# Fitting a minibinder to the helical face of an anti-sigma factor antagonist

A binder for this site has to cover exposed nonpolar side chains while accommodating the hydroxyl groups and positive charges around them. Burying hydrocarbon is generally favorable, but taking water away from a polar group is costly unless a new partner replaces it. The target is an anti-sigma factor antagonist from unclassified Cyanobacteriota, and the binder is a 63-residue miniprotein. All structures and binding outcomes here are computed rather than measured.

Target sequence: MIFDELPGNATTETQAIRIEARPLEACIVLDLHGDQFTYPYTSSLKTHVETLIEQGHSKFVLNFSDIKMVDSFGLATILSAMKLARAAGGNLALCGVSEAVEKLVKLTHLERVLDIWPNESQAAYYLSN

Starting binder: MSPEERAFLEAAERIERTGSAKDLQGFVVAYVELAEYLLRGGLPSEEAVDLFLRVVNQYLRSA

Predicted starting complex, target first:
């Protein structure tokens, strides 16, 4: 008997990431709320950064304190957002990165590229100086 | 050459040519897949890591 949900109408049960922007010193902090910064919900970060750049911001702190997992698409999105910030004359840094996320960063050797700090205050100080 | 290595090198060629965010995505995905493949049979070669970091840094500078 076919009472199962059809694949074409099924909504994915993965949670979209909610992003909240707030000022801190000369930076905007982007709080990433949700468990997973993974395909297909990573593109909202790029959209937020683009919008904030249009408003004249260029220094961004990504707060990963709630994030438990990042995939390769998430890493690529972070790099694209960093390029946008640098093109606007600023930069992008991360804070609150979990042990699990740090392992993926180290596996990919992106610790040599990404600016990761323990907390938002240190990240904001780095971006301001 | 393994399929993972070929995919990585082809993705590197694409992102170096285009500089696009879409091709960066494909390049990072291919690199992670190559790294996971090599961990089953070894570690990523220094050459693969060096290529990855050079292309990523070039992408970030091309703004």

The binder's second helix initially lies against target Ser72, Phe73, Ala76, Leu79, Leu107 and Thr108. Its third helix and tail meet the target stretches from Leu79 to Ala87 and from His109 to Val113. Every swap is made in the binder, and each variant is compared with the reference, the best design so far.

## 1. Phe52→Leu/Asn57→Met

Checked in silico, Phe52→Leu/Asn57→Met looks like a large downgrade. In the reference's third helix, Phe52 rests against target Leu110, while Asn57 only grazes target Val113. The variant cannot be placed reliably on the target. A smaller side chain at 52 may leave a nonpolar gap, though neither swap is isolated.

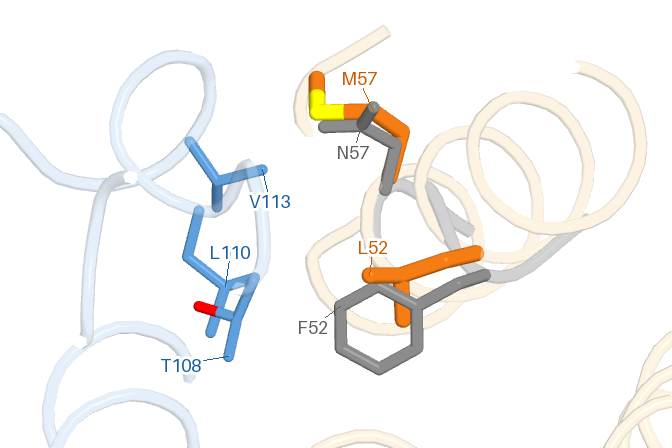
Phe52→Leu/Asn57→Met, with old side chains in gray, new ones in orange, and target Thr108, Leu110 and Val113 in blue. These views use one predicted model apiece and draw its polar contacts as dashes; the discussion ignores those that don't recur across predictions.

## 2. Gln25→Arg/Leu39→Lys

Predicted binding with Gln25→Arg/Leu39→Lys drops sharply. On the second helix, Arg25 keeps glutamine's contacts with target Phe73 and Ala76, but Lys39 gives up leucine's contact with target Leu107. Binder Leu24 also leaves target Ala76. Lost packing or added positive charge near a basic site could be responsible.

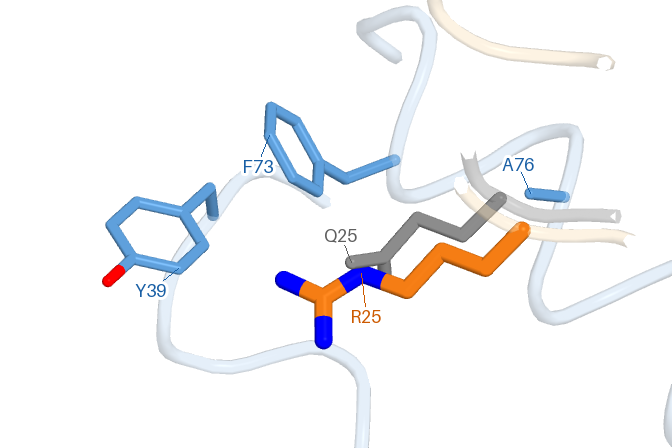
Gln25→Arg beside target Tyr39, Phe73 and Ala76.

## 3. Val29→Ile/Leu39→Ala

The Val29→Ile/Leu39→Ala variant's modelled affinity seems about the same as that of the reference, which is retained. Ile29 meets target Phe73 as valine does, whereas the short Ala39 has no lasting contact with target Leu107. Leucine at 39 therefore appears dispensable, unless the larger isoleucine compensates.

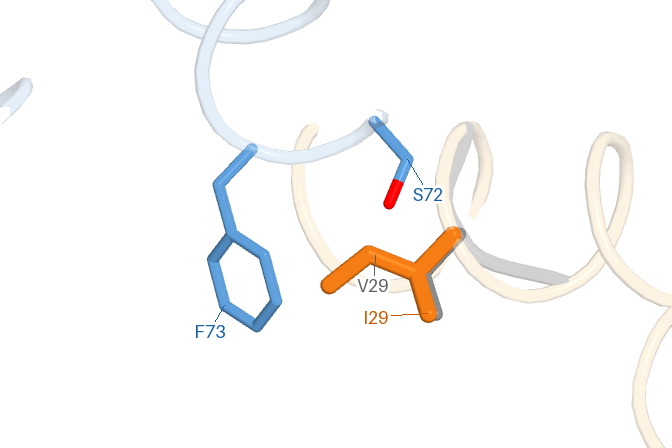
Val29→Ile beside target Ser72 and Phe73.

## 4. Val28→Asn/Ser62→Val

With Val28→Asn/Ser62→Val in place, computed binding is far weaker than for the reference. Binder Val28 sits against target Ser72 and Ala76, but asparagine, whose amide is costly to bury, finds no steady partner. In the tail, Val62 trades serine's hydrogen bond to target Lys83 for packing against Arg86 and Ala87.

The whole binder shifts. Its Leu24 leaves target Ala76 and Leu79, and its Gln25 leaves target Phe73. New contacts, including a hydrogen bond from binder Glu36 to target Ser72, apparently fail to compensate.

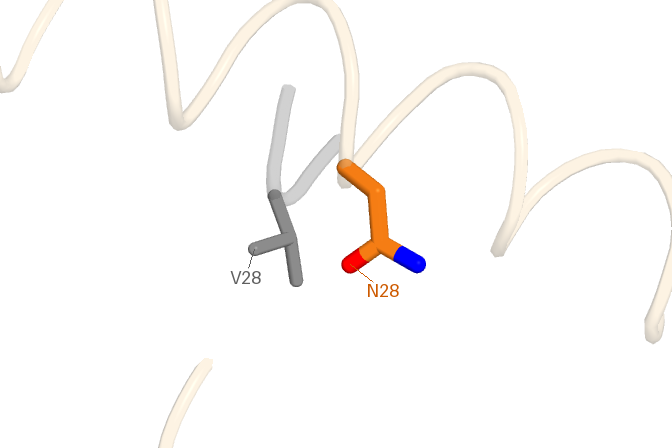
Val28→Asn, with the old binder laid onto the new pose and no target residue near enough to draw.

## 5. Phe52→Leu/Ser62→Phe

With Phe52→Leu/Ser62→Phe, the binder is predicted to hold the target much less tightly. The swaps remove the ring that meets target Leu110 and the hydroxyl that bonds to target Lys83, and no dependable bound arrangement emerges. This second large loss involving Leu52 suggests that the phenylalanine matters, although another swap again accompanies it.

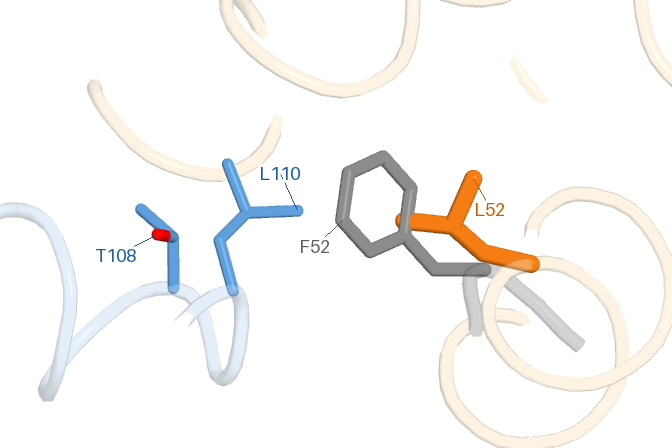
Phe52→Leu beside target Thr108 and Leu110.

## 6. Leu24→Val/Val49→Met

Evaluated computationally, Leu24→Val/Val49→Met looks like a major step down. In the reference, Leu24 covers target Ala76 and Leu79, and Val49 touches target His109. Valine is shorter and less favorable in a helix than leucine, and methionine might crowd the histidine, but the variant's placement is too uncertain to confirm either idea.

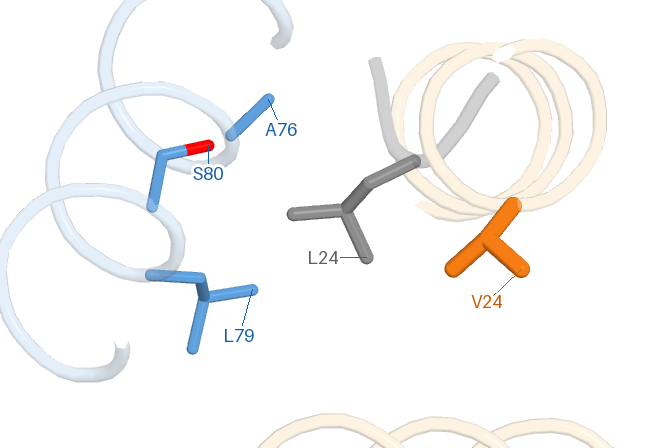
Leu24→Val beside target Ala76, Leu79 and Ser80.

## 7. Leu39→Asp/Tyr59→Trp

With Leu39→Asp/Tyr59→Trp, predicted binding goes up, and this variant becomes the reference. Near the end of the third helix, Trp59 loses tyrosine's hydrogen bond to target Ser80. It keeps the packing against target Ser80 and Lys83 and the backbone hydrogen bond to that lysine, and it now reaches target Leu79.

Binder Asp39 still touches target Leu107, as does Ala35 for the first time. Broader nonpolar coverage by the indole is a plausible source of the gain, though the aspartate may contribute.

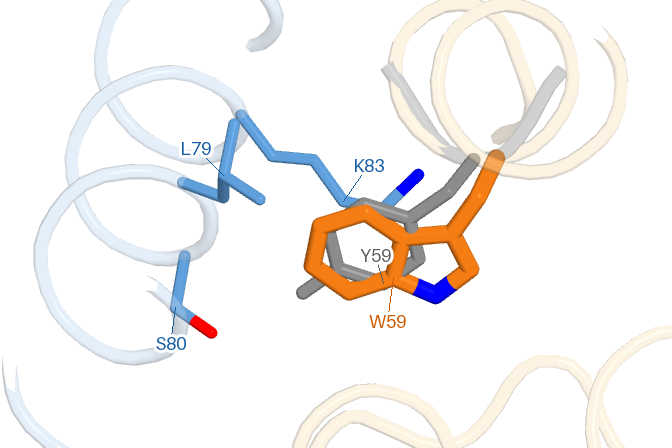
Tyr59→Trp beside target Leu79, Ser80 and Lys83.

## 8. Ala21→Asp/Ala35→Met

The Ala21→Asp/Ala35→Met variant's computed affinity is higher than the reference's, so both swaps are carried forward. Early in the second helix, Ala21 only brushes target Lys46 and Ser80, whereas Asp21 forms a salt bridge with the lysine. Met35 presents a longer nonpolar side chain to target Leu107.

Either change could outweigh the contacts lost between binder Leu24 and target Leu79, binder Leu53 and target His109, and binder Val56 and target Val113.

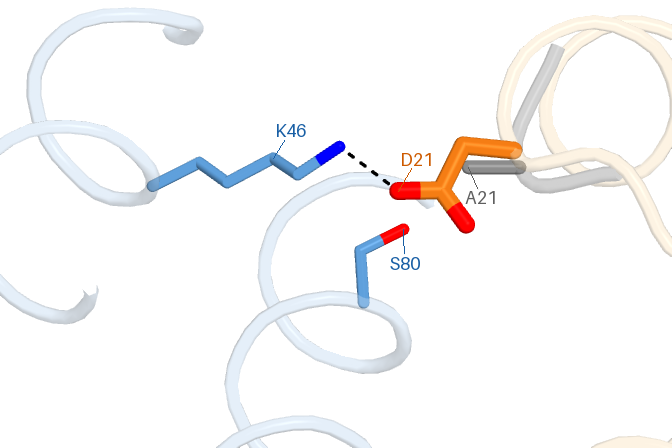
Ala21→Asp beside target Lys46 and Ser80.

## 9. Asp21→Ser/Val28→Tyr

With Asp21→Ser/Val28→Tyr in place, modelled binding is weaker than for the reference. Ser21 loses the salt bridge to target Lys46. Tyr28 keeps target Ser72, leaves Ala76 and extends to Leu75, Thr108 and Leu110. Binder Gln25 gains a hydrogen bond to target Ser72, but binder Val29 and Val32 lose their packing. The ring's wider reach may not repay the missing charge pair and the disturbance to its neighbors.

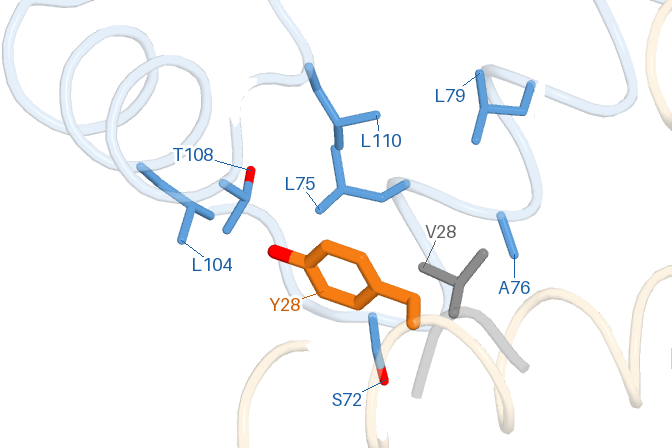
Val28→Tyr among target residues including Ser72, Leu75, Thr108 and Leu110.

## 10. Glu36→Thr/Leu53→Val

With Glu36→Thr/Leu53→Val, the binder is expected to bind about as tightly, and the reference stands. Position 36 stays at the fringe of target Leu107. Val53 retains target Arg112 and adds Val113, while binder Asp50 gains a salt bridge to that arginine. Binder Met35, however, loses target Leu107, so gains and losses may cancel.

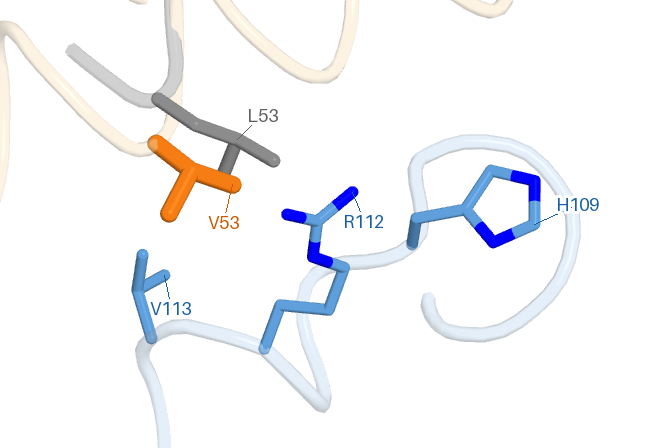
Leu53→Val beside target His109, Arg112 and Val113.

## 11. Asp21→Thr/Leu60→Asn

In silico, Asp21→Thr/Leu60→Asn looks like a severe downgrade. Threonine lacks the charge that pairs with target Lys46, and asparagine puts a polar amide where leucine lies against target Met82 and Lys83. Both losses could matter, but the variant has no trustworthy pose from which to read new contacts.

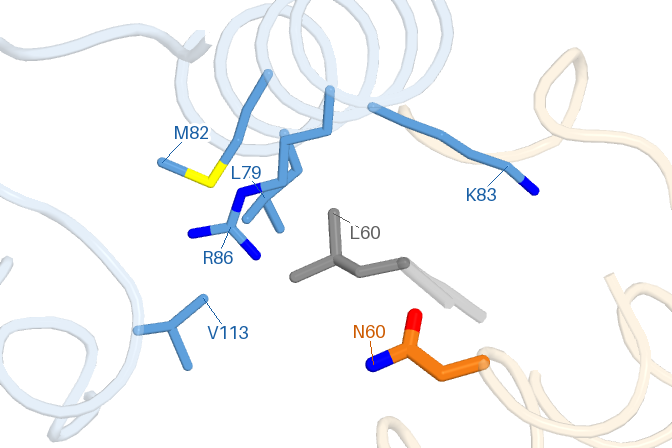
Leu60→Asn, laid onto the earlier design's pose, near target Leu79, Met82, Lys83, Arg86 and Val113.

## 12. Gln25→Glu/Glu46→Ala

Predicted binding with Gln25→Glu/Glu46→Ala stays put, and neither swap is kept. Glu25 lies against target Phe73 and Ala76 like the similarly shaped glutamine, suggesting that the amide is not essential. Binder position 46, on the third helix, makes no sustained target contact with either side chain.

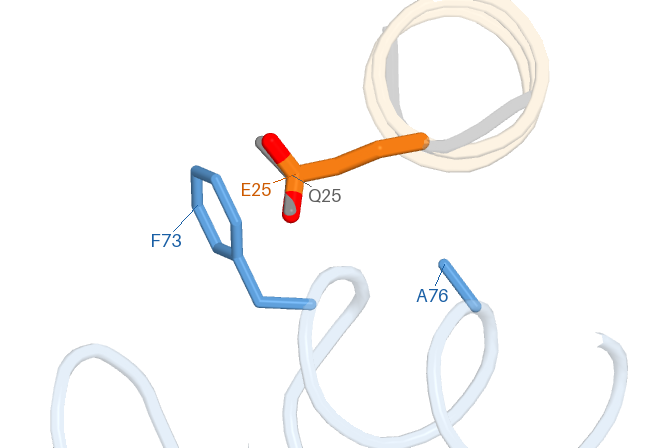
Gln25→Glu beside target Phe73 and Ala76.

## 13. Leu24→Met/Leu60→Met

The Leu24→Met/Leu60→Met variant seemingly matches the reference in computed affinity and does not replace it. Met24 loses leucine's contact with target Ala76, while Met60 keeps target Met82 and Lys83 and adds Arg86. Binder Val56 leaves target Leu79. Long nonpolar side chains may preserve enough of the fit at both positions.

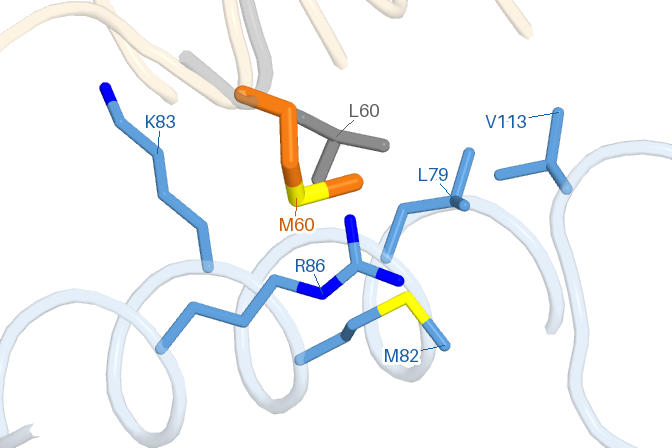
Leu60→Met near target Leu79, Met82, Lys83, Arg86 and Val113.

## 14. Gly19→Asn/Tyr31→Trp

With Gly19→Asn/Tyr31→Trp in place, predicted binding is weaker than for the reference. Loop position 19 still only skims target Lys83. Like tyrosine, Trp31 rests on target Thr108 and hydrogen bonds to its backbone. Binder Val56 regains target Val113, but binder Leu24 and Val28 lose target Ala76 and Ser72, respectively. The bulkier ring or the loss of a flexible glycine may unsettle the second helix.

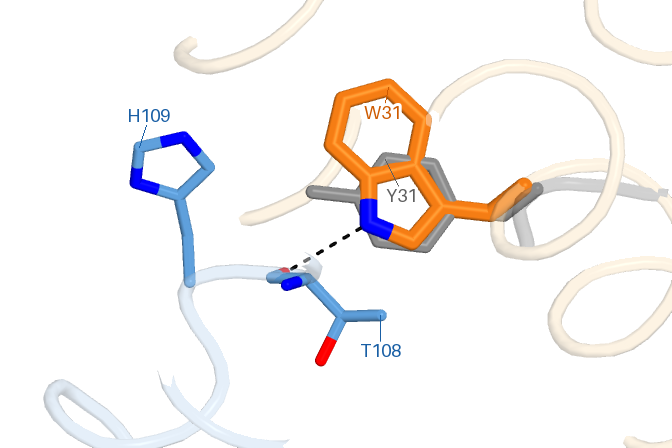
Tyr31→Trp beside target Thr108 and His109.

## 15. Leu53→His/Ser62→Asp

With Leu53→His/Ser62→Asp, the modelled binder appears to bind less tightly. His53 keeps leucine's contact with target Arg112, adds His109 and Val113, and hydrogen bonds to the His109 backbone. Asp62 loses serine's hydrogen bond to target Lys83 despite its complementary charge. That loss, or the cost of partly burying histidine, may exceed the value of the new contacts.

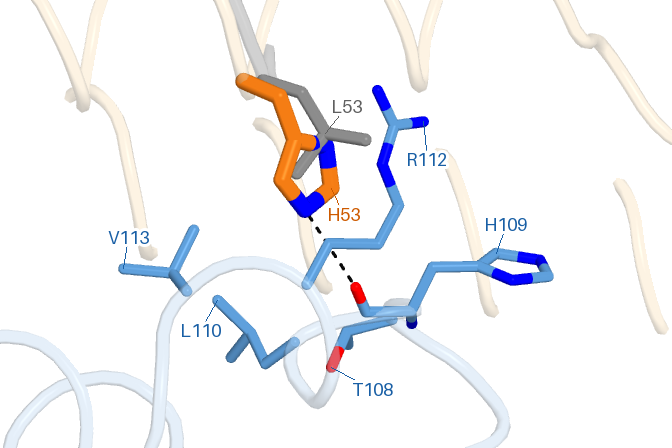
Leu53→His among target residues including His109, Arg112 and Val113.

## 16. Gln25→Glu/Asp39→Lys

Checked computationally, Gln25→Glu/Asp39→Lys looks like a wash, leaving the reference unchanged. Position 25 still meets target Phe73 and Ala76, and position 39 still meets target Leu107. The tolerated charge reversal suggests that Arg25 is the likelier liability in variant 2, although the surrounding sequence differs.

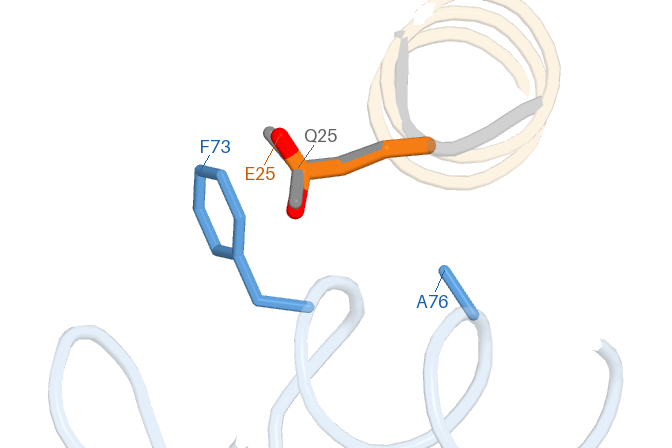
Gln25→Glu with target Phe73 and Ala76.

## What the predictions favor

The best design is variant 8, which carries Ala21→Asp/Ala35→Met/Leu39→Asp/Tyr59→Trp. It is predicted to bind far better than the starting design, and its interface is modelled with confidence.

Final binder: MSPEERAFLEAAERIERTGSDKDLQGFVVAYVELMEYLDRGGLPSEEAVDLFLRVVNQWLRSA

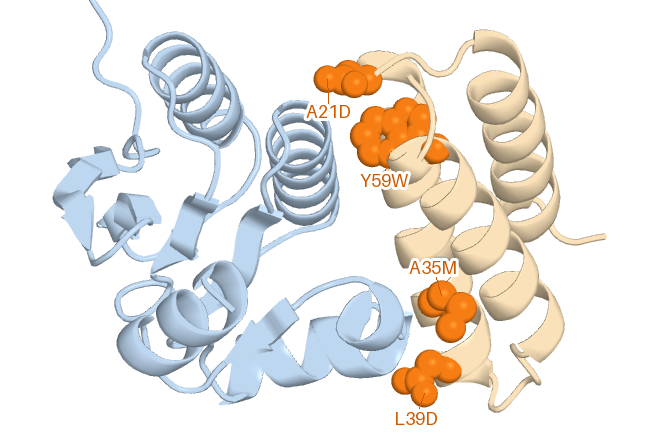
The final complex, with the target in pale blue, the binder in pale orange, and side chains that differ from the start as orange spheres.

The predictions favor a nonpolar center with specific polar partners at its edges, although paired swaps make each assignment an inference. On the binder's third helix, they favor Phe52 against target Leu110, Trp59 across target Leu79, Ser80 and Lys83, and leucine or methionine at 60 against target Met82. On the second helix, they favor a long nonpolar residue at 24, compact Val28 against target Ser72 and Ala76, Tyr31 at target Thr108, and possibly Met35 at target Leu107. At the edges, binder Asp21 pairs with target Lys46, and binder Ser62 with target Lys83.

Binder position 39 accepts varied chemistry, and 25 accepts glutamine or glutamate. The changes to avoid are those that accompany predicted losses, chiefly smaller side chains at 24 or 52, asparagine at 28 or 60, added bulk at 28 or 31, arginine at 25, and replacement of Asp21 or Ser62. Extra contacts offer little predicted benefit when they come at the expense of these existing interactions.